# A minibinder at the surface of a GNAT acetyltransferase

The starting design is a 64-residue minibinder that lays two helices and their connecting loop against a GNAT family acetyltransferase from Bacillales. All structures here are predicted, and every judgment of binding is computed from them rather than measured.

Target: MIQLKTERCLIRPFQQSDMARFISYRNNDVWMQHQGFKGLTQSEYEQALLKPADLKTGVQLAIISQKADRLIGDLYLQTEGKSVWLGYTIHPDHARQGYASEAVLGAMDYLATQGFETIKAGIAEDNTASIELIKKLGYRFLEIEDGEAIYLYALRQVGQ

Starting binder: MKRITRAKSKAFQRRVSELRKRQGLPPISAPGQSFSDGQIRTLLEIFEGRFSPEAMAELRRIVE

Modelled complex:
């Protein structure tokens, strides 16, 4: 079971109790204007998110505020050899409060302890906010792949 | 471990969104946004039985 904590967050697999809050922002057209995996029905989201977590096939993890004990965003991880693809979304009511940076940094630390070597993020070129955030975290531009900017971070092995 | 190209991922999301529009449902992605391999496999699993067998075969071929 994948579970990790940051200063303010618990990152864990989705539960049934998370679904209403997840759907409220994932199906918000304005908020999700630059992103994918949206516009699904509740049953479709449940089928995708409530199955057993598996990094190889990809997993959406819930970002839970420890103080409020409720969903404030989600984190996507999928392994590809020793690399991991990463995506994230924060609930609009919690935006611009450092939660995205905190969750991504926590995931980076976790993935380093698991022996992964790199993280990649694919960000639409017009998603300036996400690009600025990932660059601040030390990710480096790798390439443009069919109109999408790919950013990469090299993880340092724990205990090296 | 076949990696699906960004171009194929975008073609997949466009086609799914078109099919869902015929059902009166919203698009599943912003234009030009791609999905990971795992997200595509999850979406194929979700949509099995929700589109015709012909549409499902087309979707699978796009991402081969």
């Amino acid at each position: 079971m994948i579970q990790l904590k940051t200063e303010r967050c618990l990152i864990r697999p989705f539960q049934q109790s998370d679904m209403a809050r997840f759907i409220s922002y994932r199906n918000n057209d304005v908020w999700m204007q630059h992103q994918g995996f949206k516009g699904l029905t509740q049953s479709e989201y449940e089928q995708a998110l409530l199955k057993p977590a598996d990094l190889k096939t990809g997993v959406q993890l819930a970002i839970i505020s420890q103080k409020a004990d409720r969903l404030i965003g989600d984190l996507y991880l999928q392994t590809e050899g020793k690399s991991v693809w990463l995506g994230y979304t924060i609930h609009p009511d919690h935006a611009r409060q450092g939660y995205a940076s905190e969750a991504v940094l926590g995931a980076m630390d976790y993935l380093a302890t698991q022996g992964f070597e790199t993280i990649k993020a694919g960000i639409a070129e017009d998603n300036t906010a996400s690009i600025e955030l990932i660059k601040k975290l030390g990710y480096r531009f790798l390439e443009i792949e069919d109109g999408e900017a790919i950013y990469l971070y090299a993880l340092r092995q724990v205990g090296q | 471990m076949k990696r699906i190209t960004r171009a194929k991922s975008k073609a997949f999301q466009r086609r799914v969104s078109e099919l869902r529009k015929r059902q009166g449902l919203p698009p599943i992605s912003a234009p030009g946004q791609s999905f990971s391999d795992g997200q595509i496999r999850t979406l194929l699993e979700i949509f099995e039985g929700r589109f015709s067998p012909e549409a499902m075969a087309e979707l699978r071929r796009i991402v081969e």

The binder's Arg3, Arg6 and Lys10 face an acidic target patch of Glu80, Glu145, Asp146 and Glu148. Its connecting loop pairs backbone to backbone with target Gln35, Phe37 and Lys38, while its second helix rests against target Tyr76 and the stretch from Glu44 to Lys51.

Each trial mutates the parent sequence, meaning the best design so far. Below, residues belong to the binder unless assigned to the target.

## The loop backbone and the charged edges

Trial 1 puts leucine in place of Ile28 and threonine in place of Ser29. Put simply, the pair is predicted to make the binder stick less tightly. Leu28 keeps the backbone hydrogen bonds and adds packing against target Gly39 and Leu40, while Thr29 remains peripheral. However, Arg20 loses its salt bridge to target Glu44, and Gln33 and Ser34 lose hydrogen bonds to target Glu148, which may outweigh the gains.

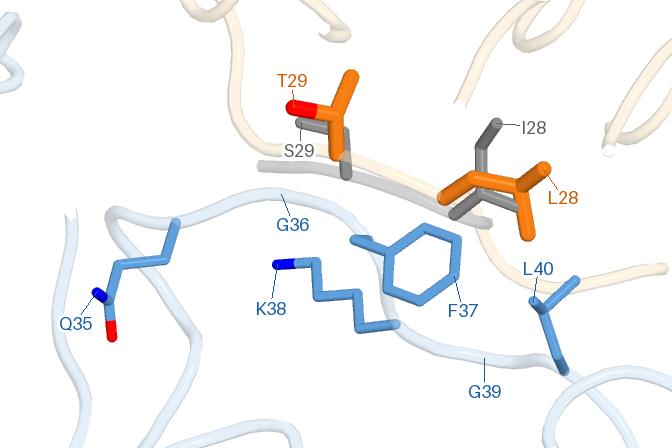
Leucine and threonine in place of Ile28 and Ser29, beside target Gln35 to Leu40, with old side chains gray, new ones orange and target residues blue. Throughout, dashed lines are the polar contacts of just the one model drawn; the text counts only contacts that most of the models share.

Trial 2 puts lysine in place of Arg3. The modelled bond with the target is about as strong as in the parent sequence, which is retained. Salt bridges to target Glu80 and Glu145 disappear and lysine finds no lasting partner, suggesting that these pairs contribute little.

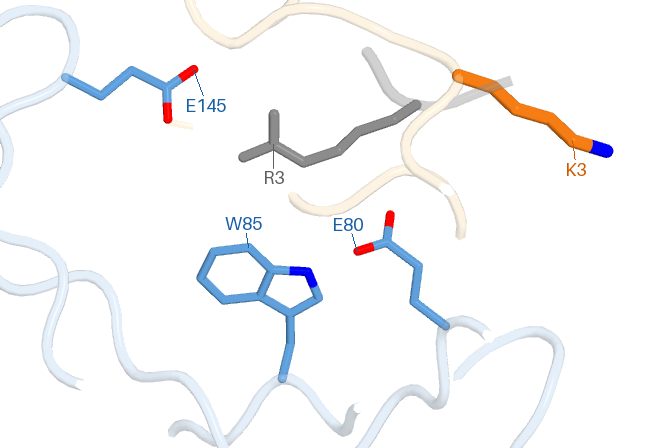
Lysine in place of Arg3, near target Glu80, Trp85 and Glu145.

In trial 3, with methionine in place of Glu45, predicted recognition roughly equals that of the parent sequence. Target Lys51 loses both its salt bridge with this position and its hydrogen bond with the binder's Thr42, so neither seems essential. The starting design remains the parent sequence.

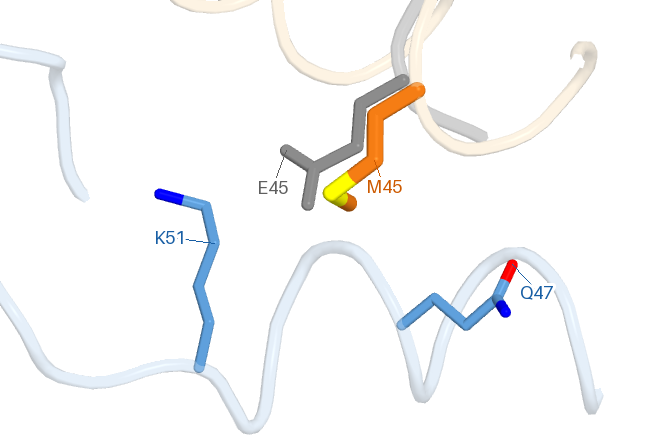
Methionine in place of Glu45, near target Gln47 and Lys51.

## The loop side chains and the target's strands

Trial 4 puts alanine in place of Ser29 and phenylalanine in place of Ser36. Together they make the binder stick more tightly in the prediction, and both are carried forward. Ser36 hydrogen-bonds to target Tyr76 and Gln78, whereas Phe36 lies against target Tyr76, Trp85, Leu86 and Gly87. Covering this largely nonpolar strand surface with a ring plausibly explains the gain, since Ala29 only grazes the target, but neither mutation is tested alone.

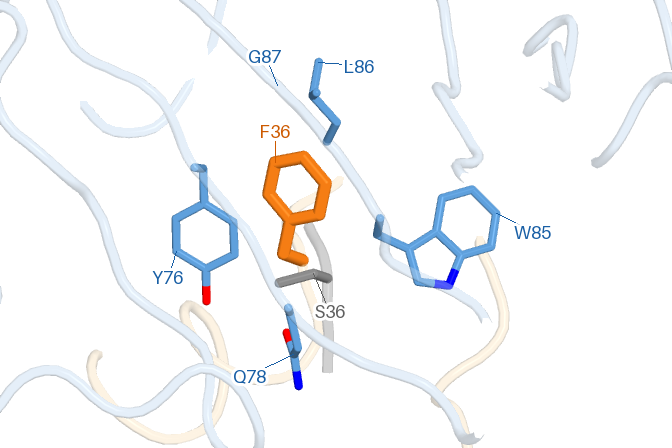
Phenylalanine in place of Ser36, among target Tyr76, Gln78, Trp85, Leu86 and Gly87.

Trial 5 puts arginine in place of Pro26. The computed bond is about as strong as in the parent sequence, and proline stays. Arginine preserves the contact with target Gly39 and reaches target Asn27 and Asp29, forming a salt bridge with the latter. Meanwhile, Ala30 loses its backbone pairing with target Gln35, so gains and losses may cancel.

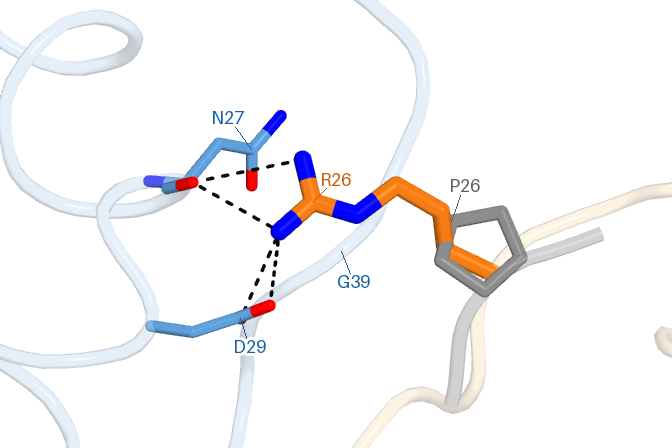
Arginine in place of Pro26, near target Asn27, Asp29 and Gly39.

Trial 6 combines glutamine in place of Lys10 with tryptophan in place of Phe36. Predicted recognition is far poorer than in the parent sequence. Gln10 gives up the salt bridge and hydrogen bond to target Asp146. Trp36 still touches target Tyr76 and Gly87, but no longer target Trp85 or Leu86. The lost charge, an oversized ring or both could be responsible.

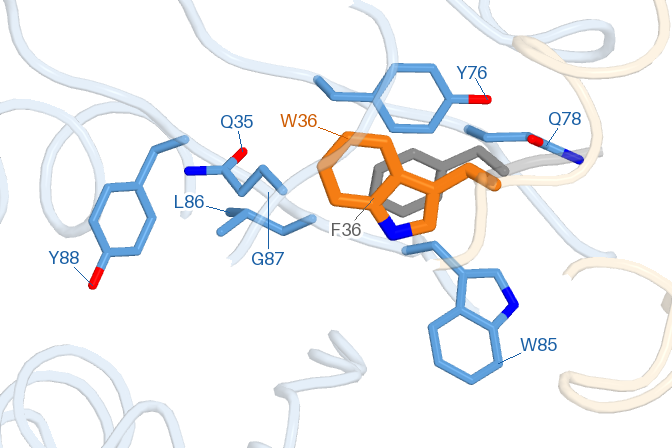
Tryptophan in place of Phe36, among target Tyr76, Trp85, Leu86 and Gly87.

Trial 7 puts valine in place of Gln33. Put simply, the binder is expected to stick more tightly, and valine joins the parent sequence. Glutamine's contacts with target His34 go, while packing against target Gln35 remains. Elsewhere, Arg20 regains its salt bridge to target Glu44 and Leu43 meets target Leu40. The compact, branched side chain may help the loop settle, although its own contacts do not explain the gain.

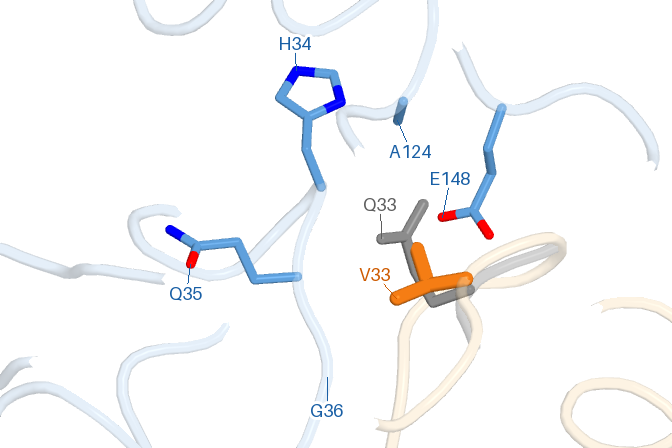
Valine in place of Gln33, near target His34, Gln35 and Gly36.

## The acidic patch and the middle of the interface

Trial 8 puts isoleucine in place of Arg6 and methionine in place of Gln39. The predicted bond is far weaker than in the parent sequence. Before mutation, Arg6 lies against target Trp85 and Ile150 and pairs with target Glu145 and Glu148, while Gln39 contacts target Phe37 and Tyr76. The variant cannot be placed reliably, so its contacts are unknown and neither mutation can be singled out.

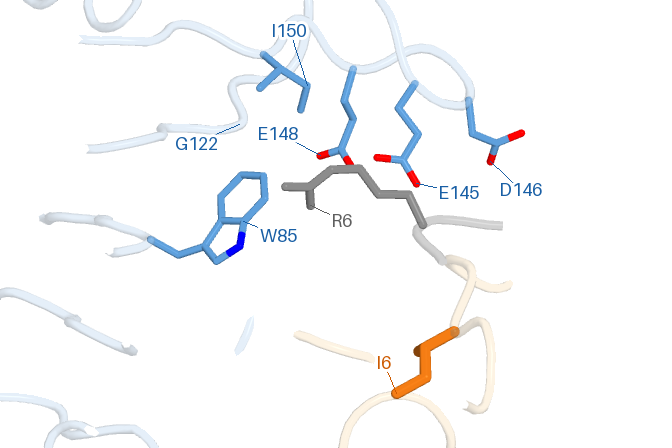
Isoleucine in place of Arg6, with the variant overlaid on the earlier pose near target Trp85, Glu145, Glu148 and Ile150.

Trial 9 has phenylalanine in place of Arg6 and glutamine in place of Arg20. Modelled recognition is poorer than in the parent sequence. Phe6 preserves arginine's packing but cannot form its salt bridges. Gln20 loses both the hydrogen bond to target Gly39 and the salt bridge to target Glu44. Removing polar links at two separate sites probably costs more than packing alone can cover.

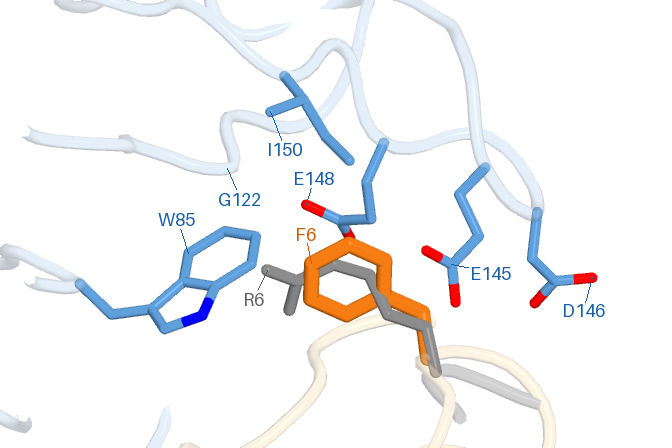
Phenylalanine in place of Arg6, near target Trp85, Glu145, Glu148 and Ile150.

Trial 10 puts leucine in place of Ala30 and lysine in place of Asp37. The pair is predicted to make the binder stick far less tightly. Leu30 loses alanine's packing against target His34 and backbone pairing with target Gln35, and Arg6 loses its salt bridges. Position 37 only brushes target Gln78 either way. Leucine may be too bulky for the loop's close approach, though the charge reversal could also matter.

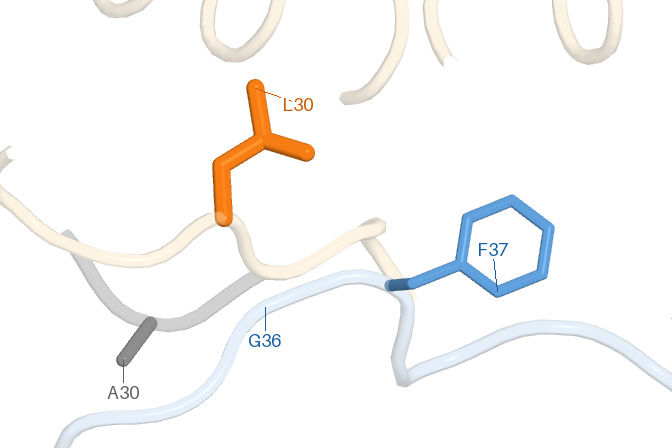
Leucine in place of Ala30, near target Gly36 and Phe37, with the old binder overlaid on the new pose.

Trial 11 pairs lysine in place of Arg3 with valine in place of Gln39. The computed bond is far weaker than in the parent sequence, and no dependable arrangement of the complex emerges. Because Lys3 is tolerated in the starting design, suspicion falls on Val39, which may be too short or branched to fit as glutamine does against target Phe37 and Tyr76.

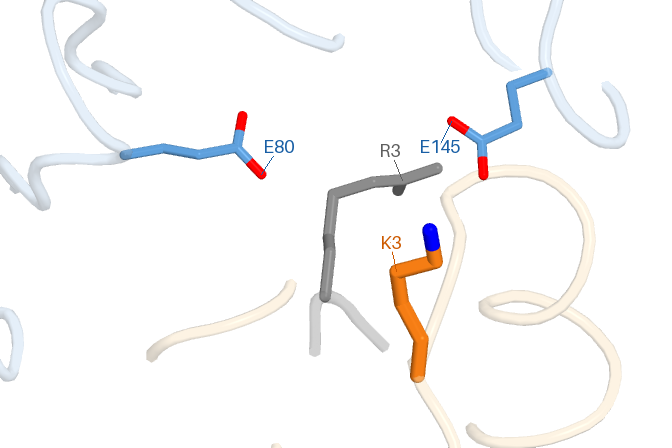
Lysine in place of Arg3, with the variant overlaid on the earlier pose near target Glu80 and Glu145.

## The face along the target's helix

Trial 12 puts leucine in place of Phe35 and valine in place of Ile46. Predicted recognition improves over the parent sequence, and both are kept. The smaller side chains retain their partners: Leu35 meets target Gly36 and Phe37, and Val46 meets target Glu44, Gln47 and Ala48. Thr42 adds packing against target Lys51. Less bulk may allow a closer fit, but the contacts say little about which mutation helps.

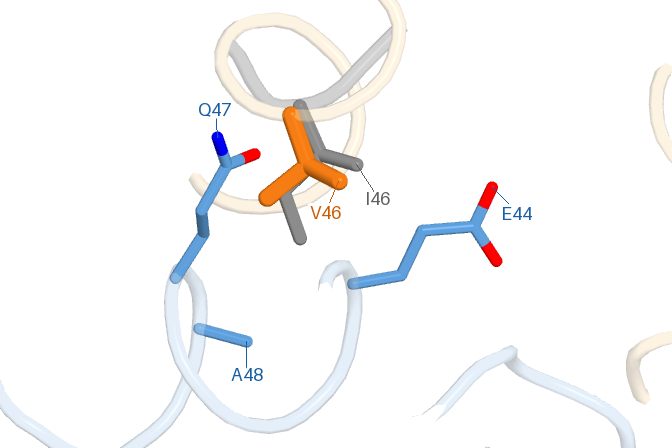
Valine in place of Ile46, against target Glu44, Gln47 and Ala48.

Trial 13 puts methionine in place of both Leu35 and Arg50. Put simply, the modelled binder sticks far less tightly. Met35 keeps leucine's partners. Met50 still touches target Glu44 but loses the salt bridge to it and the hydrogen bond to target Gln47. Contacts also change at Arg3 and Arg6, so the cause may be a wider shift rather than the missing charge alone.

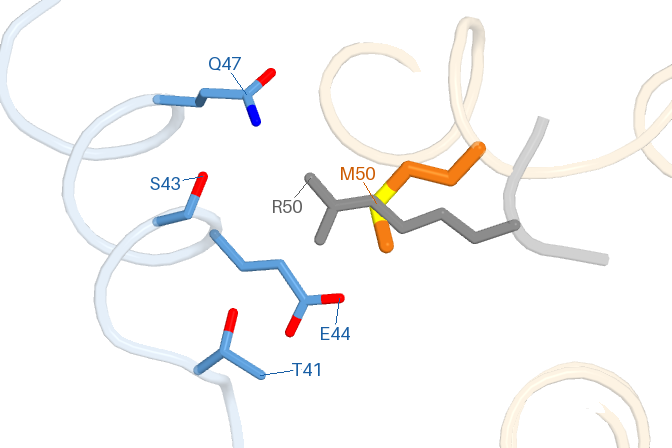
Methionine in place of Arg50, near target Thr41, Ser43, Glu44 and Gln47.

## The amino-terminal contacts and the ends of the second helix

Trial 14 puts histidine in place of Arg6. The predicted bond is about as strong as in the parent sequence, which keeps arginine. Histidine loses the salt bridges and the contact with target Trp85, yet still packs against target Glu145, Glu148 and Ile150 and hydrogen-bonds to the first two. Packing with hydrogen bonding apparently suffices here.

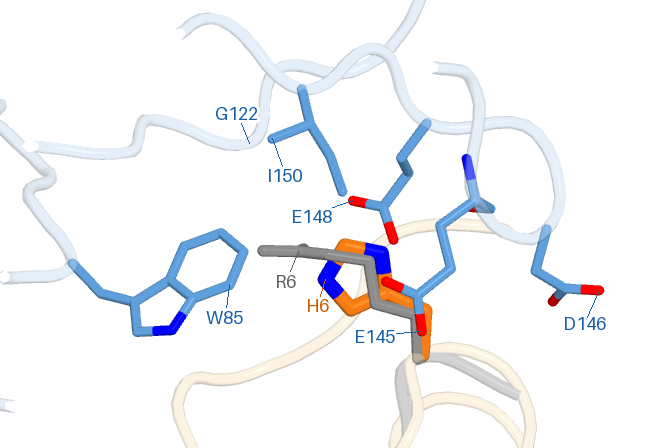
Histidine in place of Arg6, near target Trp85, Glu145, Glu148 and Ile150.

Trial 15 has alanine in place of Gln13 and serine in place of Asp37. Computed recognition is essentially unchanged, and neither is adopted. Before and after, position 13 has no persistent partner and position 37 merely skims target Gln78, consistent with minor roles for both.

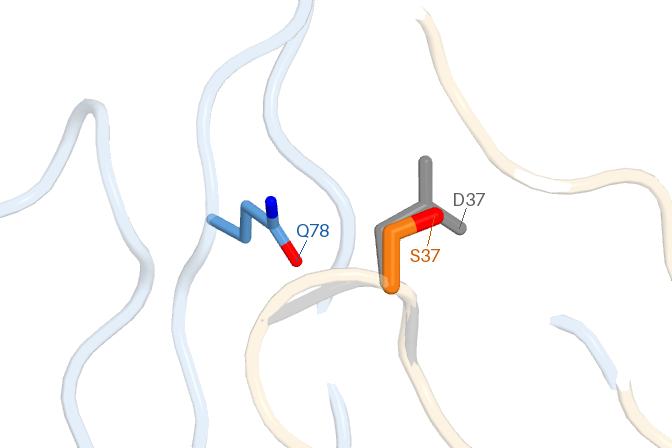
Serine in place of Asp37, beside target Gln78.

Trial 16 puts threonine in place of Ile28 and asparagine in place of Gly38. The binder is expected to stick far less tightly. Thr28 preserves the backbone pairing, and Asn38 adds contacts with target Thr57 and Gly58. However, Gln39 loses its hydrogen bond to target Tyr76, and Thr42 its packing against target Lys51. A side chain where glycine has none may displace the helix, although threonine could share the responsibility.

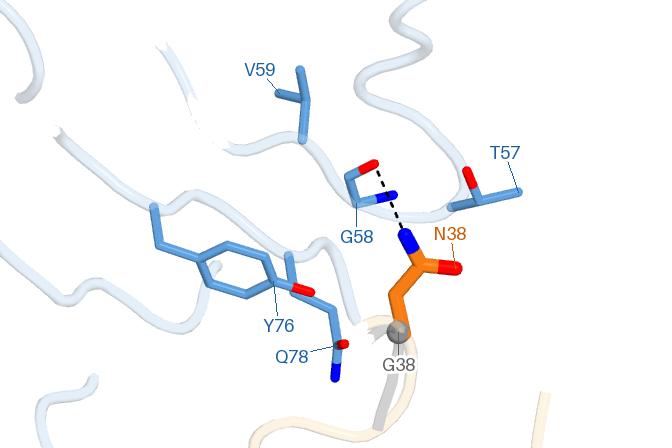
Asparagine in place of Gly38, near target Thr57, Gly58, Tyr76 and Gln78.

Trial 17 puts valine in place of Arg3 and alanine in place of Arg50. The modelled bond is about as strong as in the parent sequence, which stands. Both arginines' salt bridges vanish, but Val3 touches target Glu80, Met1 reaches target Thr57 and Phe47 meets target Glu44. Either this packing compensates or those charges matter little.

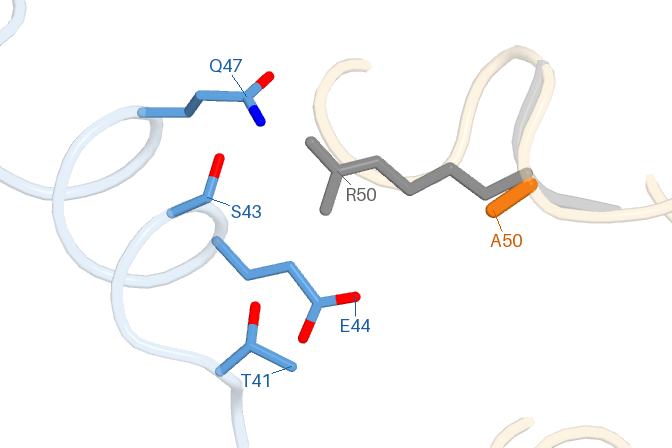
Alanine in place of Arg50, near target Thr41, Ser43, Glu44 and Gln47.

Trial 18 combines asparagine in place of Arg3 with arginine in place of Ala7. Predicted recognition about equals that of the parent sequence, and neither is kept. Asn3 trades two salt bridges for a hydrogen bond to target Glu80, while Arg7 turns a glancing contact with target Asp146 into a salt bridge. Moving a positive charge along the acidic patch appears to be an even exchange.

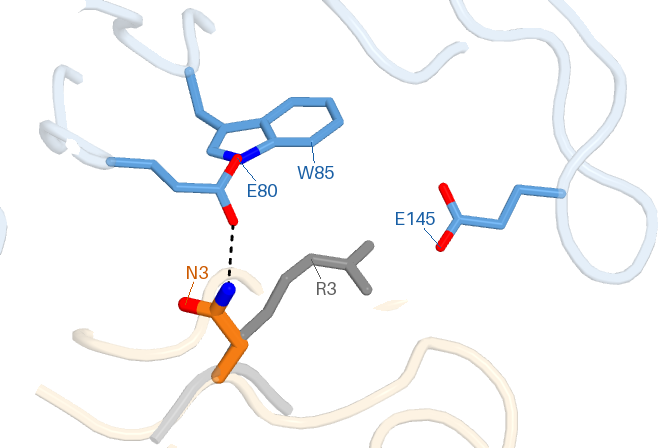
Asparagine in place of Arg3, near target Glu80, Trp85 and Glu145.

## The whole interface

The best design comes from trial 12 and carries Ala29, Val33, Leu35, Phe36 and Val46. Its interface is confidently modelled, and its predicted binding is far better than that of the starting design.

Final binder: MKRITRAKSKAFQRRVSELRKRQGLPPIAAPGVSLFDGQIRTLLEVFEGRFSPEAMAELRRIVE

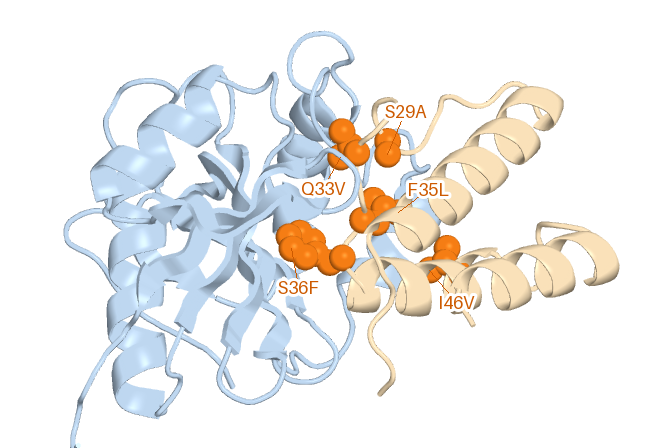
The final complex, with the target pale blue, the binder pale orange and side chains that differ from the start as orange spheres.

The predictions favor nonpolar side chains of carefully matched size: phenylalanine at position 36 against target Tyr76 and Trp85, valine at 33 against target Gln35, and leucine at 35 together with valine at 46 against the target's loop and helix. They also favor retaining Ile28 and Ala30 for backbone pairing, and Gly38 and Gln39 beside the target's strands.

Around this core, they favor a residue at position 6 that both packs and hydrogen-bonds, such as arginine or histidine, with Lys10 and Arg20 facing target carboxylates. The salt bridges at positions 3, 45 and 50 appear replaceable in at least some settings.

The changes to avoid are added bulk at 30 or 38, tryptophan at 36, replacement of Gln39, a purely nonpolar residue at 6, and methionines at 35 and 50 together, although each warning rests on paired mutations. Throughout, preserving the fit of the loop and second helix seems to matter more to predicted binding than adding contacts.